# Side-chain changes in a nanobody designed against 5-carboxymethyl-2-hydroxymuconate isomerase

The target was 5-carboxymethyl-2-hydroxymuconate isomerase from Pseudomonadota.

Target sequence: MPHLVLEYTANLLPEFEPAQALHRMNTVLLASGEFIPDHIKSRAVRLDDFLVGDAAPGGFLHARLHLRAGRSAETKQDLAEGLVAALRSCVMSSPVLPVQITAESRDMDQAYAKAIVQS

Starting nanobody, numbered sequentially rather than by an antibody scheme: QLQLVESGGGLVQAGGSMRLSCAASGSGRTYAMGWHRQAPGKQRELVAAIVVEATSYDDSVKGRFTISRDNTKNTVYLQMNSLKVEDTAVYYCARLSPSDLLIADYWGQGTQVTVSS

Here is the predicted structure of the unmutated complex.
Amino acid sequence: MPHLVLEYTANLLPEFEPAQALHRMNTVLLASGEFIPDHIKSRAVRLDDFLVGDAAPGGFLHARLHLRAGRSAETKQDLAEGLVAALRSCVMSSPVLPVQITAESRDMDQAYAKAIVQS
Amino acid sequence: QLQLVESGGGLVQAGGSMRLSCAASGSGRTYAMGWHRQAPGKQRELVAAIVVEATSYDDSVKGRFTISRDNTKNTVYLQMNSLKVEDTAVYYCARLSPSDLLIADYWGQGTQVTVSS
Repeated sequence: MPHLVLEYTANLLPEFEPAQALHRMNTVLLASGEFIPDHIKSRAVRLDDFLVGDAAPGGFLHARLHLRAGRSAETKQDLAEGLVAALRSCVMSSPVLPVQITAESRDMDQAYAKAIVQS
Repeated sequence: QLQLVESGGGLVQAGGSMRLSCAASGSGRTYAMGWHRQAPGKQRELVAAIVVEATSYDDSVKGRFTISRDNTKNTVYLQMNSLKVEDTAVYYCARLSPSDLLIADYWGQGTQVTVSS
């Protein structure tokens, strides 16, 4: 089942909105036709301690999509590019600081377990 | 492998409205799409873009043009209202690069829009 992790540098706040970013990334994942909506779990992690090379102020957005194995390399690349597009849409205005945007798709280990607790 | 086919162009009087459609087919991602136009003797210019859900417009068309998409039909639209003679151009649908949204990497063949006074 897909797990999506967004890491973002705190220096992008408040202009960058993590909740909007999660929504737009989920929109891309759903539009791909690869996932059942209830299976997608997405979260954002704020980075207070970070470094971009040795340059003056700058920030980054990185998305990591964990998938069950079996999809082609082309499909995984397309999903990663879609996640970059979703994050890019969140910074369409010229930012105060340079922002680097990356994404990756990773196959999870075959050892995976899930339980559902109904209300 | 991605194919973009524009439709909906034609002749319209100034002050009128027109909707362009761009149907995407084949293989390839369409996360970022745009409409460009090329007036006679001028360079092709980006008019409107849609990136996932975010939209942006050239200042010359803000408030008059609206870009939208229908993911179930894999189609992008450009609604053009309050048309002016200076809107006369060939309009191209394009896929925008996710890495550099100023760069289009696939183009449709274009559809002519002529606005008469």

Every structure and every effect on binding described here was computed, not measured.

## 1. Ala54 to Glu

Changing Ala54 to Glu in the binder's CDR2 loop was strongly disfavored by the calculation relative to the starting design, which remained the reference. Alanine had rested against target Ser89, whereas the variant could not be placed reliably on the target. A longer, charged side chain may have been hard to accommodate against this helix.

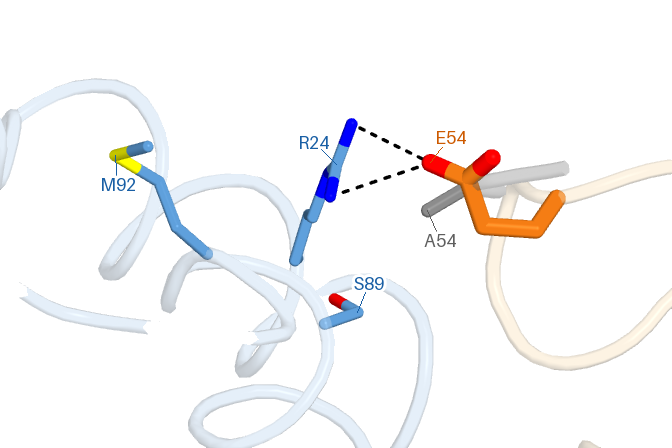
Ala54 to Glu near target Arg24, Ser89 and Met92, with the old side chain gray, the new one orange and target residues blue. Only one of the repeated predictions is pictured each time, with dashes for its possible hydrogen bonds; a bond that most other predictions lack is treated as absent in the text.

## 2. Val52 to Ile, Glu53 to Lys and Leu101 to Gln

With Val52 to Ile and Glu53 to Lys in CDR2, plus Leu101 to Gln in CDR3, predicted affinity fell sharply. In the reference, Val52 lay between target helices, touching residues including Val28 and Ala85, while Glu53 hydrogen-bonded to target His23 and Thr27 and Leu101 met target Arg88. No dependable complex emerged. The charge reversal was a plausible cause, but its effect could not be separated from the others.

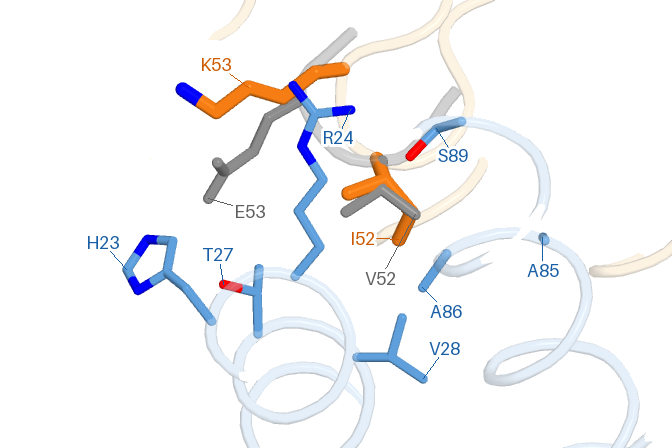
Val52 to Ile and Glu53 to Lys, with target His23, Thr27, Val28 and Ala85.

## 3. Glu53 to Trp

On its own, Glu53 to Trp scored far below the reference. The binder's position became uncertain, so no new contacts could be assigned. A bulky indole cannot accept hydrogen bonds as a carboxylate does, and it probably suited target His23 and Thr27 poorly.

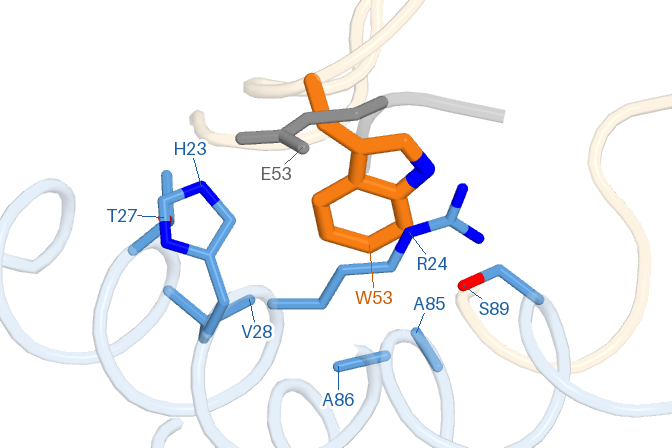
Glu53 to Trp beside target His23, Arg24 and Thr27.

## 4. Leu101 to Asn

Predicted affinity rose with Leu101 to Asn in CDR3, and this variant became the reference. Leucine had lain against target Arg88, which the polar asparagine only grazed. Elsewhere, binder Arg29 gained a salt bridge to target Asp78. The local contacts did not explain the improvement, which may have reflected a shift in how the binder sat.

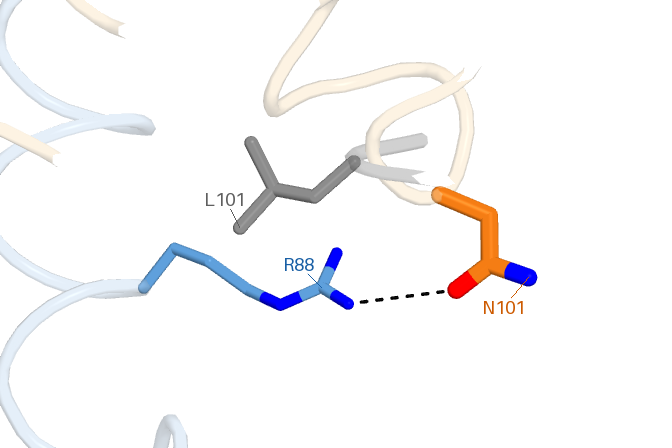
Leu101 to Asn near target Arg88, with the old binder laid onto the new pose.

## 5. Arg29 to Asn

The calculation favored Arg29 to Asn in CDR1, and the change was carried forward alongside Asn101. Arginine had contacted target Ser32 and formed the salt bridge with Asp78. Asparagine instead hydrogen-bonded to target Asp78 and Glu81, while binder Pro98 gained contact with Glu81 and binder Ala54 lost contact with target Met92. A short, neutral amide apparently fitted these carboxylates better, so an acidic patch need not call for a positive charge.

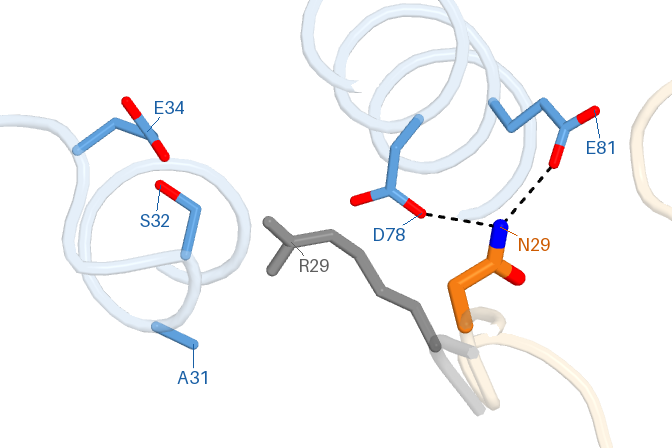
Arg29 to Asn with target Ser32, Asp78 and Glu81.

## 6. Val51 to Leu, Pro98 to Ser and Asn101 to Asp

Combining Val51 to Leu in CDR2 with Pro98 to Ser and Asn101 to Asp in CDR3 gave much lower predicted affinity. Val51 had touched target Ala85, Ser89 and Met92, and Pro98 had covered target Glu81, Val84 and Ala85. Asn101 hydrogen-bonded to target Arg88 in this reference. The variant had no trustworthy placement, perhaps because both nonpolar side chains around Ala85 were altered together.

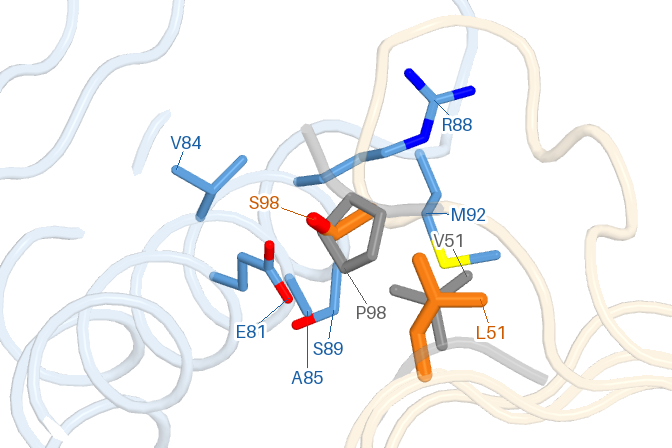
Val51 to Leu and Pro98 to Ser, with target Glu81, Val84, Ala85, Ser89 and Met92.

## 7. Ala54 to Leu

The variant carrying Ala54 to Leu scored below the reference. Leucine still touched target Ser89, but binder Val51 lost its own contact with that serine, and binder Tyr31 lost its hydrogen bond to target Asp78. Together with the glutamate result, this suggested that extra bulk at position 54 unsettled the interface, whether or not it was charged.

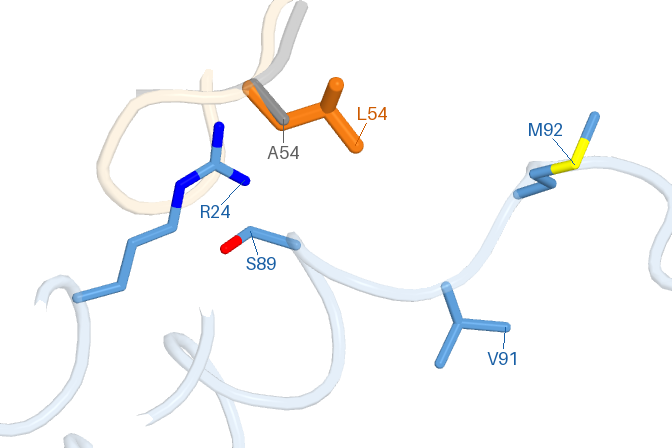
Ala54 to Leu near target Arg24, Ser89, Val91 and Met92.

## 8. Tyr31 to His

Changing Tyr31 to His in CDR1 lowered predicted affinity. Tyrosine had spread across target Val28, Asp78, Glu81, Gly82 and Ala85 and hydrogen-bonded to Asp78, but histidine reached only Gly82 and Ala85. Binder Asn29 also lost its bond to Asp78, and binder Pro98 traded target Glu81 and Val84 for Arg88. Glycine leaves room on a helix surface, and the larger ring probably filled that space more fully.

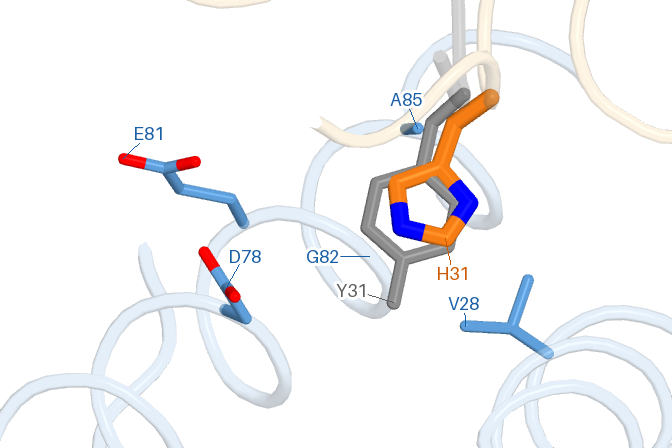
Tyr31 to His among target Val28, Asp78, Glu81, Gly82 and Ala85.

## 9. Asn101 to Trp

Asn101 to Trp was heavily disfavored by the calculation. The hydrogen bond to target Arg88 gave way to a glancing contact, and binder Tyr31 and Ala54 parted from target Ala85 and Ser89, respectively. Binder Glu53 exchanged a salt bridge with target Arg24 for hydrogen bonds to His23 and Thr27, and binder Val52 also reached Thr27. The large ring seemed to shift the binder while adding little contact of its own.

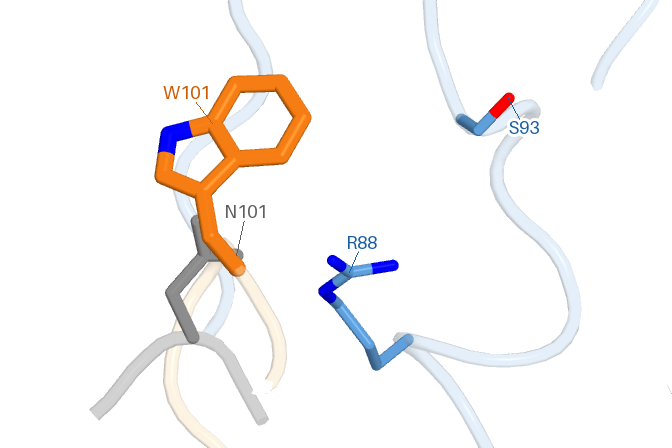
Asn101 to Trp near target Arg88 and Ser93, with the old binder laid onto the new pose.

## 10. Tyr31 to Val

Predicted affinity fell with Tyr31 to Val. Valine kept target Val28, Gly82 and Ala85 but did not reach Asp78 or Glu81. Binder Asn29 lost its bond to Glu81 while gaining backbone-mediated bonds with Asp78, and binder Val52 exchanged target Val28 and Ala85 for Arg24. As with histidine, the likely shortcoming was a side chain too short to span both the nonpolar surface and its acidic edge.

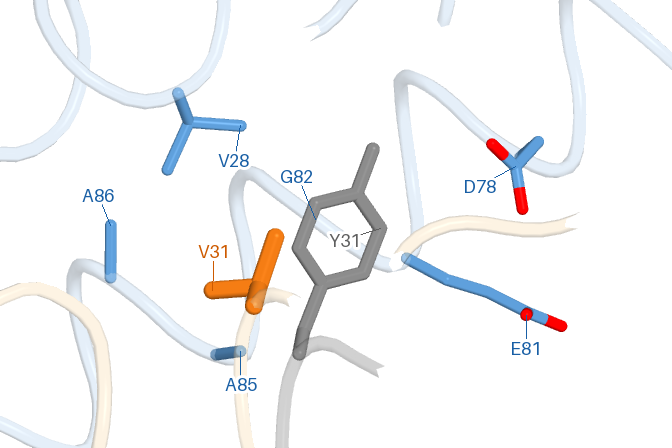
Tyr31 to Val with target Val28, Asp78, Glu81, Gly82 and Ala85.

## 11. Val52 to Gln, Ser56 to Arg and Leu102 to Asn

A variant joining Val52 to Gln and Ser56 to Arg in CDR2 with Leu102 to Asn in CDR3 scored far below the reference. Val52 had nestled among target Val28, Ala85 and Ala86, Ser56 had brushed target Met92, and Leu102 had leaned on target Arg88. The new arrangement could not be predicted with confidence. Burying a polar amide in valine's nonpolar site was one possible cost.

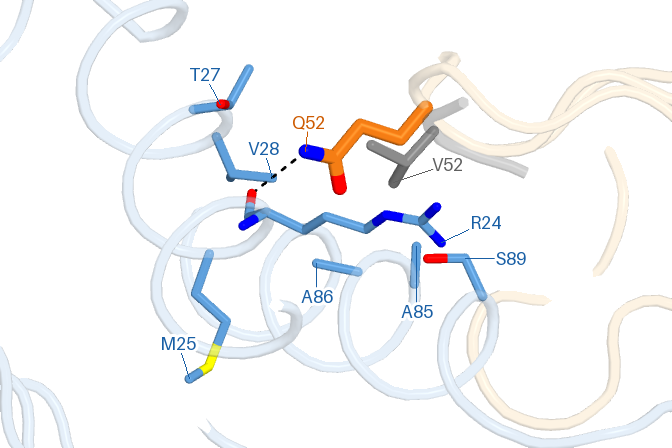
Val52 to Gln near target Arg24, Val28, Ala85 and Ala86.

## 12. Val52 to Ala, Thr55 to Asn and Leu102 to Thr

Predicted affinity was far lower with Val52 to Ala, Thr55 to Asn and Leu102 to Thr. Thr55, in CDR2, had only skimmed target Met92, whereas Val52 and Leu102 had made fuller contacts. The variant found no well-defined position. Alanine may have left a gap beside target Val28 and Ala86, although the accompanying changes prevented a firm assignment.

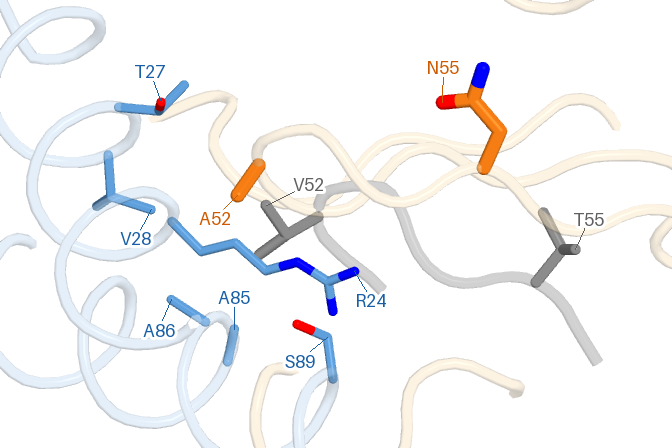
Val52 to Ala and Thr55 to Asn, with target Val28, Ala85, Ala86 and Ser89.

## 13. Tyr31 to Leu, Ala54 to Arg and Ser99 to Trp

Tyr31 to Leu, Ala54 to Arg and Ser99 to Trp, one change in each CDR, were together strongly disfavored by the calculation. Ser99 had hydrogen-bonded to target Gln77 and Glu81, a polar setting that might not suit a large indole. No reliable structure showed what took the place of the old contacts, but the result agreed with the earlier costs of removing Tyr31 or enlarging Ala54.

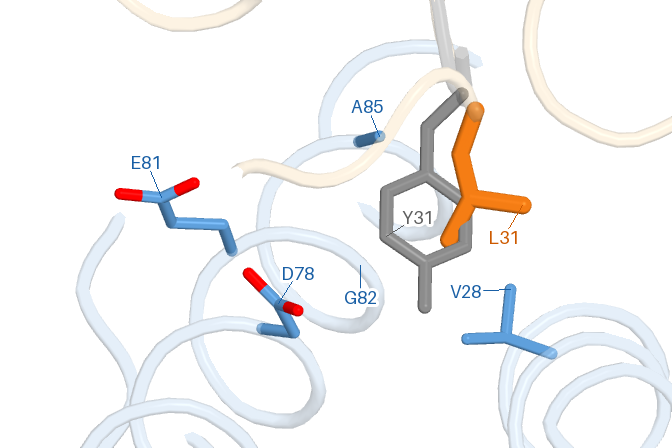
Tyr31 to Leu beside target Val28, Asp78, Glu81, Gly82 and Ala85.

## 14. Ser56 to Leu, Pro98 to Val and Asn101 to Leu

With Ser56 to Leu, Pro98 to Val and Asn101 to Leu, predicted affinity rose, and all three changes entered the reference. Val98 kept proline's contact with target Ala85, gave up Glu81 and Val84, and lay against Arg88, hydrogen-bonding to it through the binder backbone. The restored Leu101 replaced asparagine's hydrogen bond with packing against target Arg88 and Met92, while Leu56, like serine, hardly reached Met92.

Elsewhere, binder Glu53 gained packing and a hydrogen bond with target Thr27, and Ala54 regained target Met92. Binder Asn29 and Ser99 lost hydrogen bonds to target Asp78 and Glu81, respectively, and Leu102 left target Arg88. Nonpolar side chains may have suited methionine and arginine's long hydrocarbon stem, but no single change could be credited. Because asparagine had earlier scored above leucine, the preference at position 101 may have depended on its neighbors.

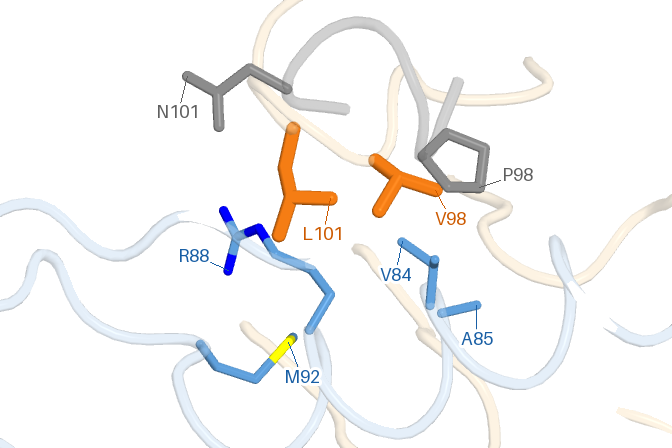
Pro98 to Val and Asn101 to Leu near target Val84, Ala85, Arg88 and Met92, with the old binder laid onto the new pose.

## 15. Val98 to Glu

Val98 to Glu scored far below the new reference. Glutamate kept target Ala85 but lost both the packing and the backbone bond with Arg88, lying against Glu81 instead. Binder Glu53 also lost its packing against target Thr27. Although the nearby arginine offered an opposite charge, no salt bridge formed, and repulsion from Glu81 probably added to the cost.

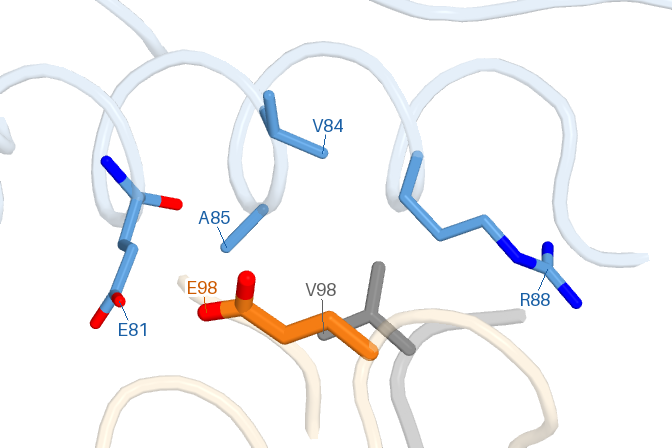
Val98 to Glu with target Glu81, Val84, Ala85 and Arg88.

## 16. Leu102 to Asn

Predicted affinity was essentially unchanged by Leu102 to Asn, and the reference kept leucine. Neither side chain made a consistent contact with the target, which probably explained the tolerance. Binder Glu53 again lost its packing against target Thr27, suggesting that this contact alone mattered little.

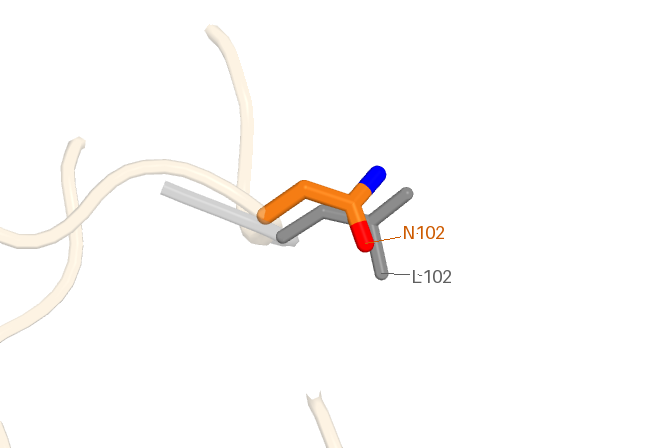
Leu102 to Asn, with no target residue close enough to be drawn.

## 17. Val51 to Leu, Val98 to Tyr and Leu101 to Glu

The combination of Val51 to Leu, Val98 to Tyr and Leu101 to Glu made predicted affinity fall steeply. The old side chains had together covered target Ala85, Arg88, Ser89 and Met92, and the variant could not be seated convincingly. Added bulk and charge may have disrupted this snug surface, though their separate effects were unknown.

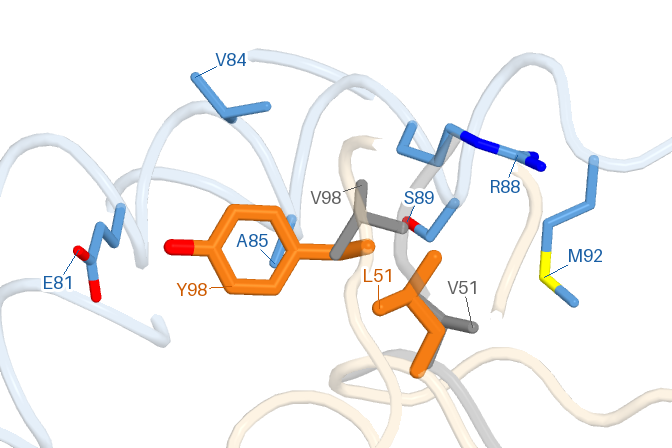
Val51 to Leu and Val98 to Tyr, with target Ala85, Arg88, Ser89 and Met92.

## What the predictions favored

Variant 14 was the best overall and scored far above the start, with moderate confidence in its predicted interface. Its net changes were Arg29 to Asn, Ser56 to Leu and Pro98 to Val.

Final sequence: QLQLVESGGGLVQAGGSMRLSCAASGSGNTYAMGWHRQAPGKQRELVAAIVVEATLYDDSVKGRFTISRDNTKNTVYLQMNSLKVEDTAVYYCARLSVSDLLIADYWGQGTQVTVSS

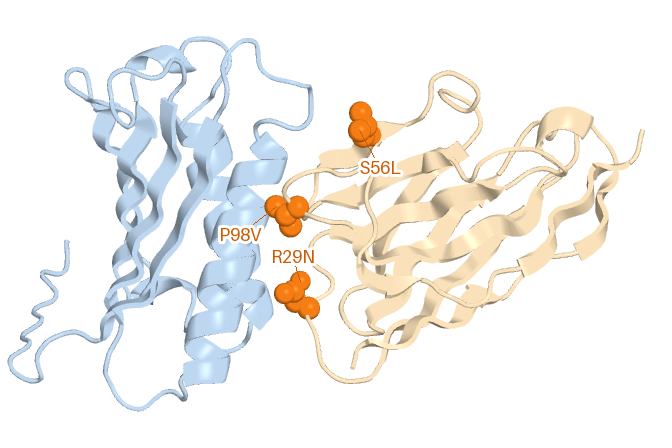
The final complex, with the target pale blue, the binder pale orange and side chains that differ from the start as orange spheres.

The predictions favored compact nonpolar side chains over the target's helices. Binder Val51, Val52 and Ala54 covered the surface around target Val28, Ala85 and Ser89, while binder Val98 and Leu101 met target Arg88. The case for Val51 and Val52 rested only on their contacts and on combined changes, and asparagine also served at position 101 alongside Pro98.

At the polar edges, the calculation preferred Tyr31, long enough to reach target Asp78, the short amide of Asn29 beside target Glu81, and the carboxylate of Glu53 facing target Arg24 and Thr27. It disfavored shortening Tyr31, enlarging Ala54, placing tryptophan at binder position 53 or 101, and putting glutamate at 98. Position 102, once clear of the target, tolerated a polar replacement.